A nanobody against a Planctomycetota cupin domain protein

The target was a cupin domain protein from Planctomycetota, possibly a single domain of a longer chain. Its site combined strands and loops, chiefly an acidic stretch, the glycine-bearing segment after it and a neighbouring methionine-containing loop. All structures and binding effects described here came from modelling, and none was checked by experiment.

Target sequence: MDIPQVINAGDASIGDMGQGYLVTGKNVDLRRWDEEPGNACQSSCRDYETVGYLISGQMEIEINGQCATLNPGDSWLVPAGAKHHYRIIETIVAIEATSPPGRFQHKDE

Starting nanobody (VHH, 117 residues): EVQLVESGGGLVQTGGSLRLSCTASGSISIFYKMGWYRQVPGTQYELVAGIYRAGRLQYEDSVKGRFTISRDNAKNTLYLQMNSLKPEDTGMYYCAGRNSKNRERSWGQGTQVTVSS

The two are predicted to dock like this:
């Protein structure tokens, strides 16, 4: 039963927010974002913790009123329950992990 | 293959309004994101406004507050309400949808918007 789980990038399911669902473990999941420039019109607030890593592009993040510009190689933390908002400046590829997994139990709804 | 057909473009004076429509030949639920794009002369296509299947909206900075994207899932139609138009908004506007299976983008043929001084 301890066989490794592998998801090829091209086989990842894509959720209703555009999140690419990569591997999902018991306590953490991994997701990929591919986003083009634009302002989101509304902030989000989720009941899971998120950490992220910017592979390419440029974005701004606002978390509980605190703003930062993210460049490739930067990482961020969104605590569970924190109000957050993203603005994509240059087309991004990013990876996020959530704990608990955000994919199930209606957490991304 | 779902086909996208735009309509509603035309000539309008500065300060005027237009409403673009994009009708799909099948269910738009296959797209996790739909959007309106415009080609600025000599440049790449820009996302003007986007809407995710989950309802999240996205706007390019220069149109925020003037343009409104919306959709009618029952009619498989995407809309762009364009108010307070400026000459800088002149361009060819394209409807596009991104397929949930593979992120592949389907494009319409475009509709011309021309804003006169």
């Amino acid at each position: 039963m301890d066989i490794p789980q592998v998801i090829n990038a091209g086989d990842a399911s894509i959720g209703d927010m555009g999140q690419g669902y990569l591997v999902t473990g018991k306590n953490v999941d991994l997701r990929r974002w591919d986003e083009e420039p634009g302002n989101a019109c509304q902030s989000s607030c989720r009941d899971y913790e998120t950490v992220g890593y910017l592979i390419s592009g440029q974005m701004e993040i606002e978390i509980n009123g605190q703003c930062a510009t993210l460049n490739p190689g930067d990482s961020w933390l969104v605590p569970a329950g924190a109000k957050h908002h993203y603005r994509i400046i240059e087309t991004i590829v990013a990876i996020e992990a959530t704990s608990p997994p955000g994919r199930f139990q209606h957490k991304d709804e | 293959e779902v086909q996208l057909v735009e309509s509603g473009g035309g000539l309008v004076q500065t300060g005027g309004s237009l409403r673009l429509s994009c009708t799909a030949s099948g269910s738009i639920s296959i797209f996790y994101k739909m959007g309106w794009y415009r080609q600025v002369p000599g440049t790449q296509y820009e996302l003007v406004a986007g809407i995710y299947r989950a309802g999240r909206l996205q706007y390019e900075d220069s149109v925020k507050g003037r343009f409104t994207i919306s959709r009618d899932n029952a009619k498989n139609t995407l809309y762009l309400q364009m108010n307070s138009l400026k000459p800088e908004d002149t361009g060819m506007y394209y409807c596009a949808g991104r397929n949930s299976k593979n992120r592949e983008r389907s494009w319409g043929q475009g509709t011309q918007v021309t804003v006169s001084s």

Residues are numbered sequentially along each chain, without an antibody numbering scheme. At the start, the binder's CDR2 reached from target D16 and M17 to E35, N39 and C41, while CDR1 and CDR3 met target I14 and G18. Binder K33, Y37, L47 and R105 gathered around target E36.

1. Q58V, in CDR2, gave a predicted gain and was carried into the working design. The glutamine had hydrogen-bonded to the backbone of target E36 and rested on G38, whereas valine packed against N39. Binder R103 also stopped packing on target D34. A compact, β-branched side chain may have fitted this spot well enough to outweigh the lost hydrogen bond.

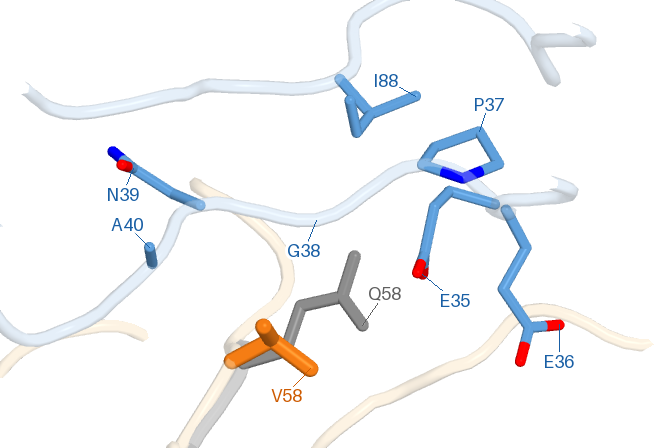
Q58V beside target E36, G38 and N39, with the old side chain gray, the new one orange and target residues blue. The close-ups each come from a single predicted structure, whose polar contacts are dashed; only those that persist from model to model count as bonds in the text.

2. Y52I, also in CDR2, was predicted to be severely damaging and was discarded. The tyrosine had lain against target M17 and G18 and hydrogen-bonded to E35. Isoleucine offers neither a flat ring nor a hydroxyl, a plausible cause, although the variant could not be placed reliably enough to read its contacts.

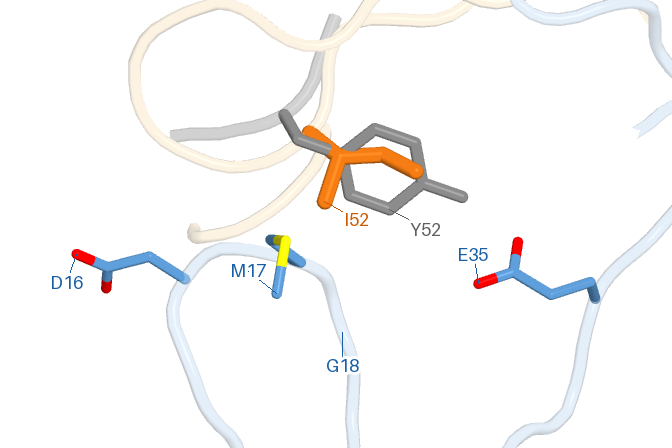
Y52I laid onto the earlier design's pose, near target D16, M17, G18 and E35.

3. R103V, in CDR3, left the modelled interaction about level, so the arginine stayed. It had packed on target I14 and hydrogen-bonded to the G18 backbone, while valine made no consistent contact. Those interactions apparently contributed little.

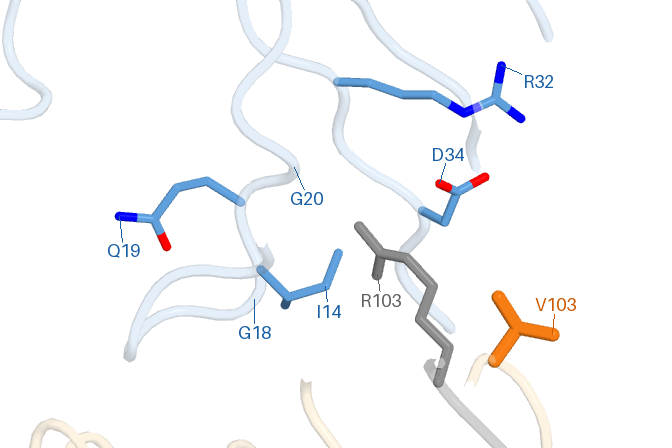
R103V near target I14, G18 and D34.

4. The CDR2 pair Y52R and L57G underperformed badly in silico, and neither was kept. Y52 had bridged target M17 and E35, and L57 had packed on C41 while pairing with its backbone. No dependable binding mode emerged. Losing the ring or loosening the backbone with glycine could each have hurt, and this design could not separate them.

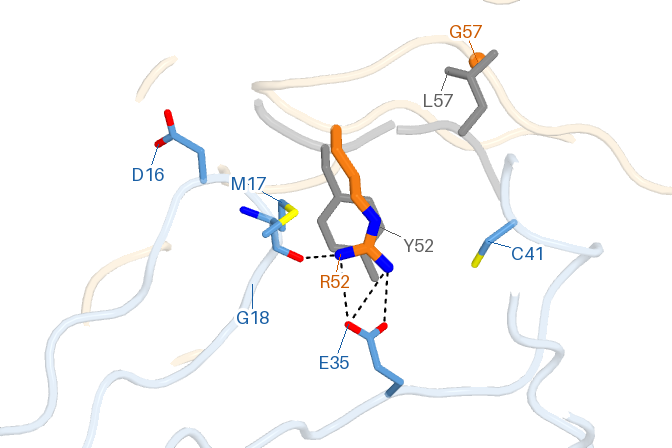
Y52R and L57G among target D16, M17, G18, E35 and C41.

5. With A54N and L57T, both in CDR2, the modelled interaction got stronger, and both joined the working design. A54 had packed on target D16 and bonded to its backbone; asparagine leaned on M17 instead. Threonine kept leucine's backbone pairing with target C41, gave up the packing there, and hydrogen-bonded to Q42 through backbone and side chain. Nearby, binder Y32 gained contact with M17, R56 with Q42, and K33 formed a salt bridge to E35. A small polar residue seemed well matched to Q42, but the credit belonged to the pair.

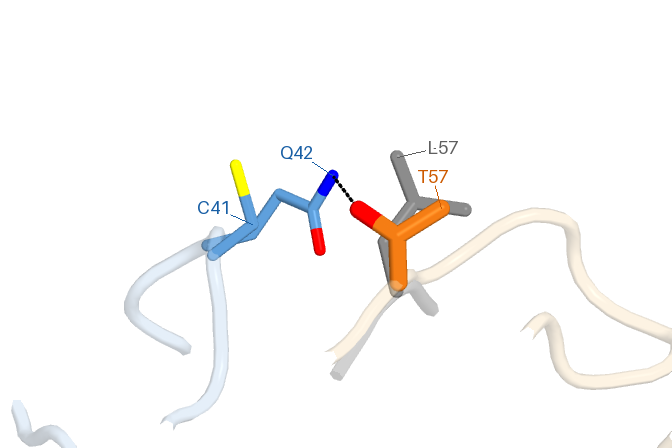
L57T next to target C41 and Q42.

6. Y59Q, at the end of CDR2, was computed to be favorable and was adopted. Like tyrosine, glutamine paired with the backbone of target N39 and packed on C41. Binder T57 now packed on C41 as well, while R56 came off Q42. The slimmer side chain may have let its neighbours settle, but the contacts did not clearly explain the gain.

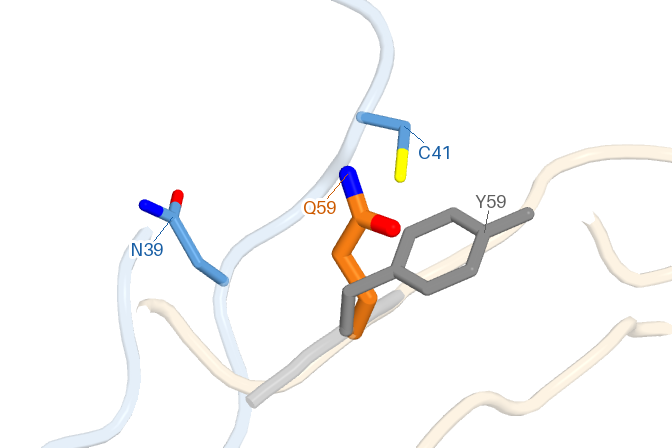
Y59Q alongside target N39 and C41.

7. R56H, in CDR2, brought a predicted loss and was dropped. By this stage the arginine packed on target M17 and hydrogen-bonded to S44 and the S43 backbone, despite lying near the like-charged R46. Histidine only rested on Q42. Reaching the serines was probably worth more than relieving any repulsion.

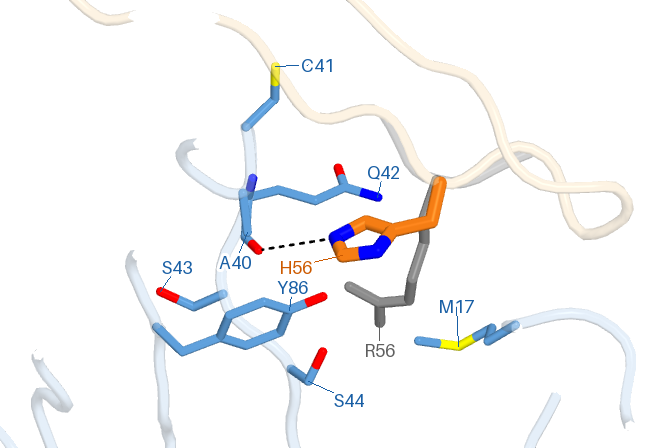
R56H with target M17, Q42, S43 and S44.

8. R103V, tested in CDR3 of the updated working design, was predicted to be tolerated, without an advantage that would carry it forward. Once more the contacts with target I14 and the G18 backbone disappeared and nothing steady replaced them, reinforcing the impression that this arginine was dispensable.

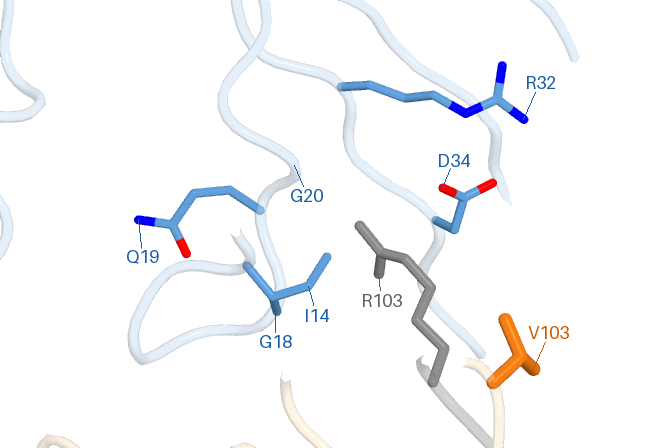
R103V with target I14, G18, R32 and D34.

9. R53P, in CDR2, produced a large predicted loss and was rejected. Arginine had held target D16 through a backbone hydrogen bond, a salt bridge and packing; proline retained only the packing. Binder Y32 and N54 also let go of M17, although R103 gained a salt bridge to D34. Proline lacks an amide hydrogen and restricts the backbone, so it probably disturbed this whole turn.

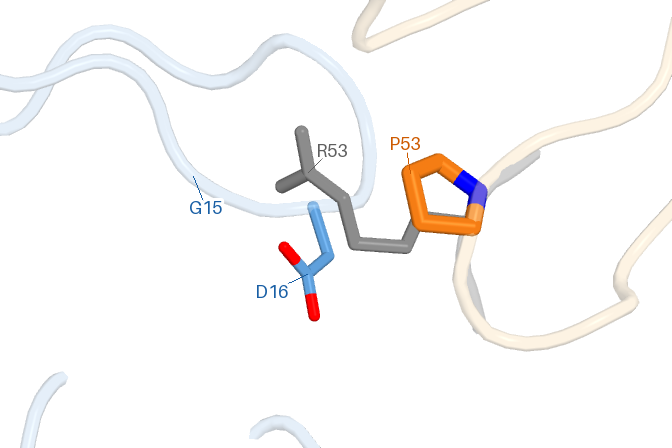
R53P beside target G15 and D16.

10. Y52R on its own was computed to be strongly unfavorable, and CDR2 kept its tyrosine. That residue had packed on target M17 and E35 and hydrogen-bonded to E35. Arginine looked like a reasonable substitute, packing on M17, bonding to its backbone and forming a salt bridge with E35. However, binder Y37 lost its hold on E36 and Y32 left M17, while new contacts appeared elsewhere, including a salt bridge from R98 to E36. The rigid ring may have been organizing the surrounding interface in a way that charge could not.

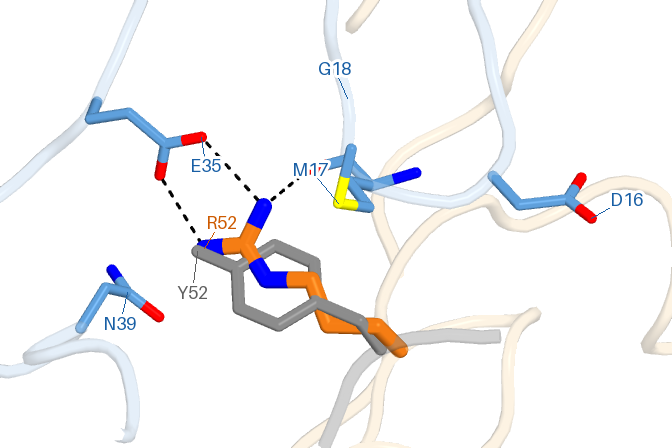
Y52R near target M17, G18, E35 and N39.

11. Q59R, in CDR2, made no real difference in silico, and glutamine remained. Both residues paired with the backbone of target N39 and packed on C41. Since the backbone supplied the hydrogen bond, either long, flexible side chain could presumably serve.

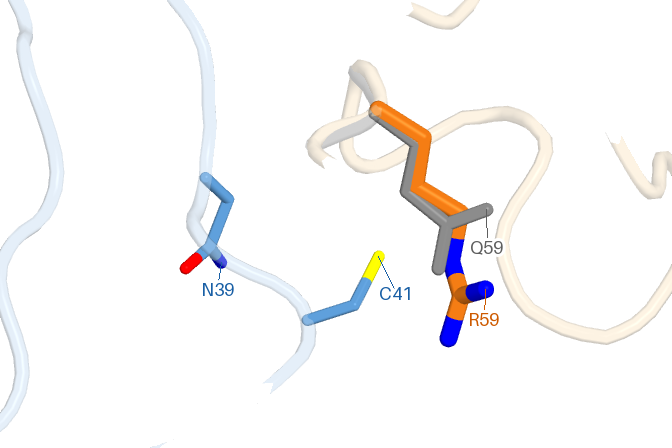
Q59R alongside target N39 and C41.

12. With Y52E in CDR2, the modelled interaction got much weaker, and the mutation was set aside. Tyrosine's contacts with target M17 and E35 gave way to an uncertain placement of the whole binder. A carboxylate beside E35 would be expected to repel, but since nonpolar and positive replacements had also fared badly, the missing tyrosine ring and hydroxyl were the likelier common cause.

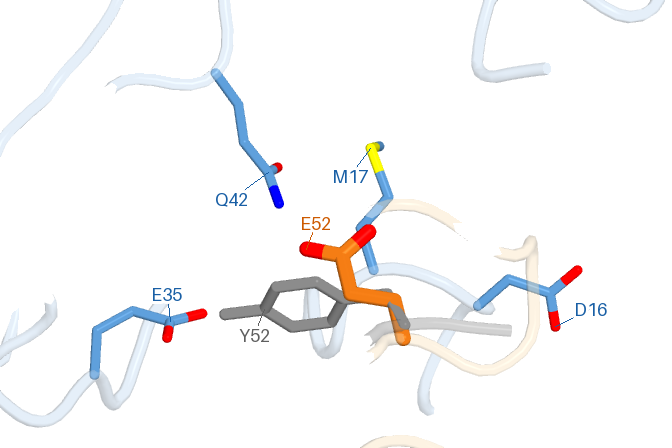
Y52E near target D16, M17, E35 and Q42.

13. Y32M in CDR1 together with N102P in CDR3 underperformed the working design in silico and went no further. Methionine kept the tyrosine's packing on target I14 and G18 but missed M17. N102 had only grazed I14, and proline made no lasting contact. Binder R103 lost I14 and G18, while S100 reached I14 and R98 paired with E35. Either thinner coverage of M17 or a reshaped CDR3 could have been responsible.

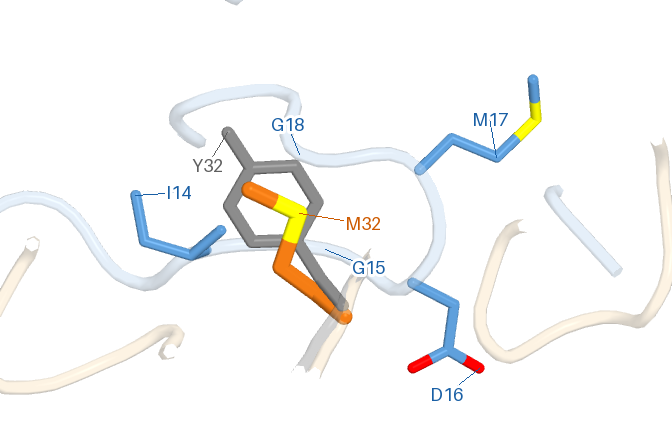
Y32M against the target segment from I14 to G18.

14. R53N in CDR2 plus R103Y in CDR3 was predicted to be damaging, and both were left out. Asparagine preserved the backbone bond and packing at target D16 but exchanged the salt bridge for a neutral hydrogen bond. Tyrosine stayed on target I14 without arginine's bond to G18. Valine had shown that bond to be expendable, leaving the change at 53 or the added bulk at 103 as possible causes.

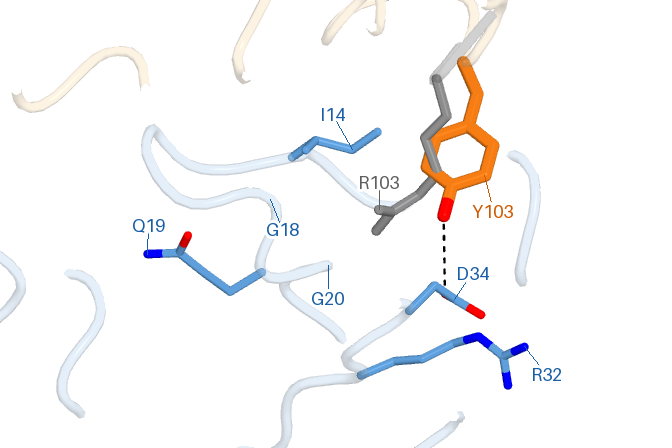
R103Y near target I14, G18 and D34.

15. R53H, in CDR2, came out roughly neutral in the predictions and was not adopted. Histidine kept the backbone bond and packing at target D16, with a hydrogen bond in place of the salt bridge. Set beside the proline result, this suggested that backbone geometry mattered more here than a full positive charge.

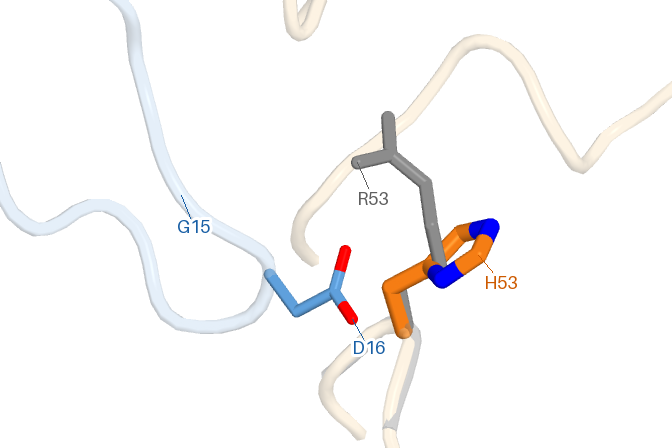
R53H beside target G15 and D16.

16. V58W, in CDR2, led to a steep predicted loss, so valine was retained. It had packed on target N39 and A40. Tryptophan spread further, onto E35, P37, G38 and I88, and hydrogen-bonded to the P37 backbone. Meanwhile binder Y32 lost M17, and R103 gained a salt bridge to D34. The indole probably made room for itself by shifting the binder, so broader contact did not mean a better fit.

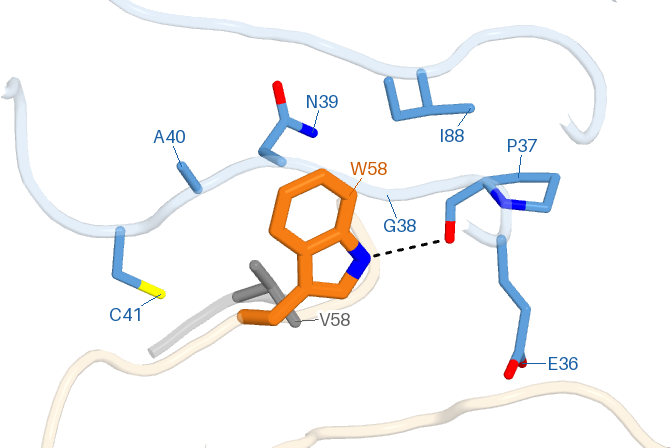
V58W among target P37, G38, N39, A40 and I88.

17. T57Y, in CDR2, was computed to be unfavorable and was not retained. Tyrosine preserved the backbone bonds to target C41 and Q42 and packed on both residues, but threonine's side-chain hydrogen bond to Q42 was gone. Binder R56 picked up contacts with Q42, apparently without compensating. The position seemed to prefer a hydroxyl held close to the backbone.

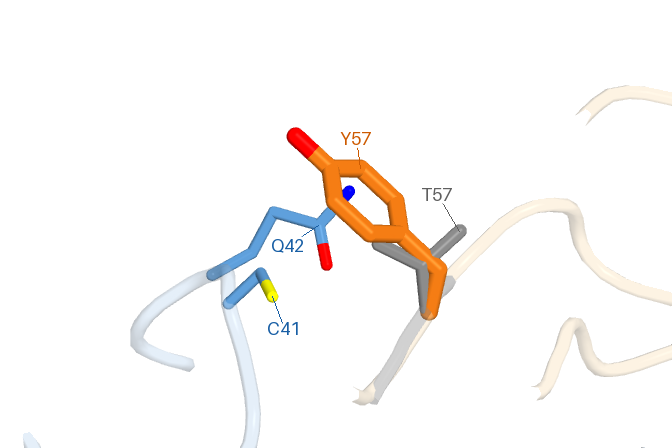
T57Y next to target C41 and Q42.

18. R105K, in CDR3, gave neither a predicted gain nor a loss, and arginine was kept. Its salt bridge to target E36 dwindled to a marginal contact with lysine. Binder K33 and Y37 already engaged that glutamate, which may have made the bridge redundant.

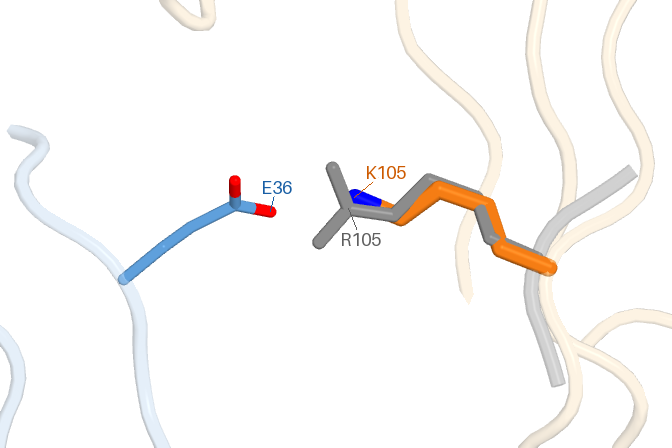
R105K near target E36.

19. N99S, in CDR3, was predicted to be tolerated but no better, leaving the working design unchanged. Asparagine and serine both merely brushed target I14, so exchanging these small polar residues had little to act on.

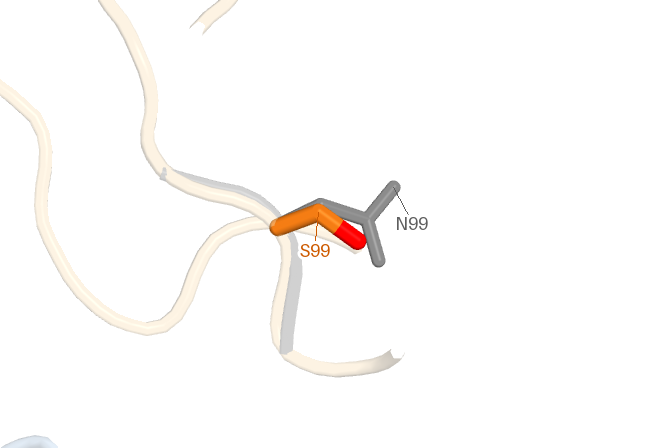
N99S, with no target residue close enough to be drawn.

The best design was the one reached in design 6, carrying A54N, L57T, Q58V and Y59Q, all in CDR2. It far outperformed the starting nanobody in silico, and its interface was modelled with confidence.

Final sequence: EVQLVESGGGLVQTGGSLRLSCTASGSISIFYKMGWYRQVPGTQYELVAGIYRNGRTVQEDSVKGRFTISRDNAKNTLYLQMNSLKPEDTGMYYCAGRNSKNRERSWGQGTQVTVSS

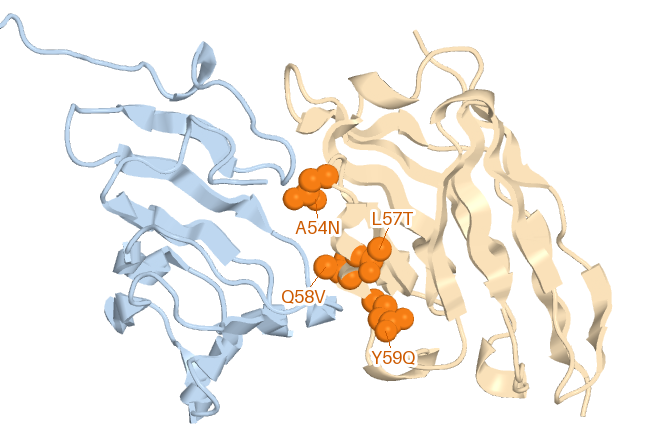
The final complex, with the target pale blue, the binder pale orange and side chains that differ from the start as orange spheres.

The predictions favored a binder whose CDR2 carried the interface. Position 52 needed tyrosine, with its ring on target M17 and its hydroxyl at E35. Position 53 needed a backbone able to bond to D16, with arginine or histidine as the side chain, and 56 did better with arginine, which reached S43 and S44. Along target N39 to Q42, the preferred pattern was threonine at 57, compact valine at 58 and flexible glutamine or arginine at 59, with 57 and 59 pairing through their backbones. Binder Y32 and N54 helped cover M17, and K33 and Y37 met the acidic E35–E36 stretch, though none of these was tested alone. CDR3 positions 99, 103 and 105 accepted the single substitutions tried.

The models argued against replacing Y52, placing proline at 53, shortening 56 to histidine, or putting large aromatics at 57 or 58. Extra salt bridges and wider contact brought no predicted benefit when the existing fit around target M17 and E36 was disturbed.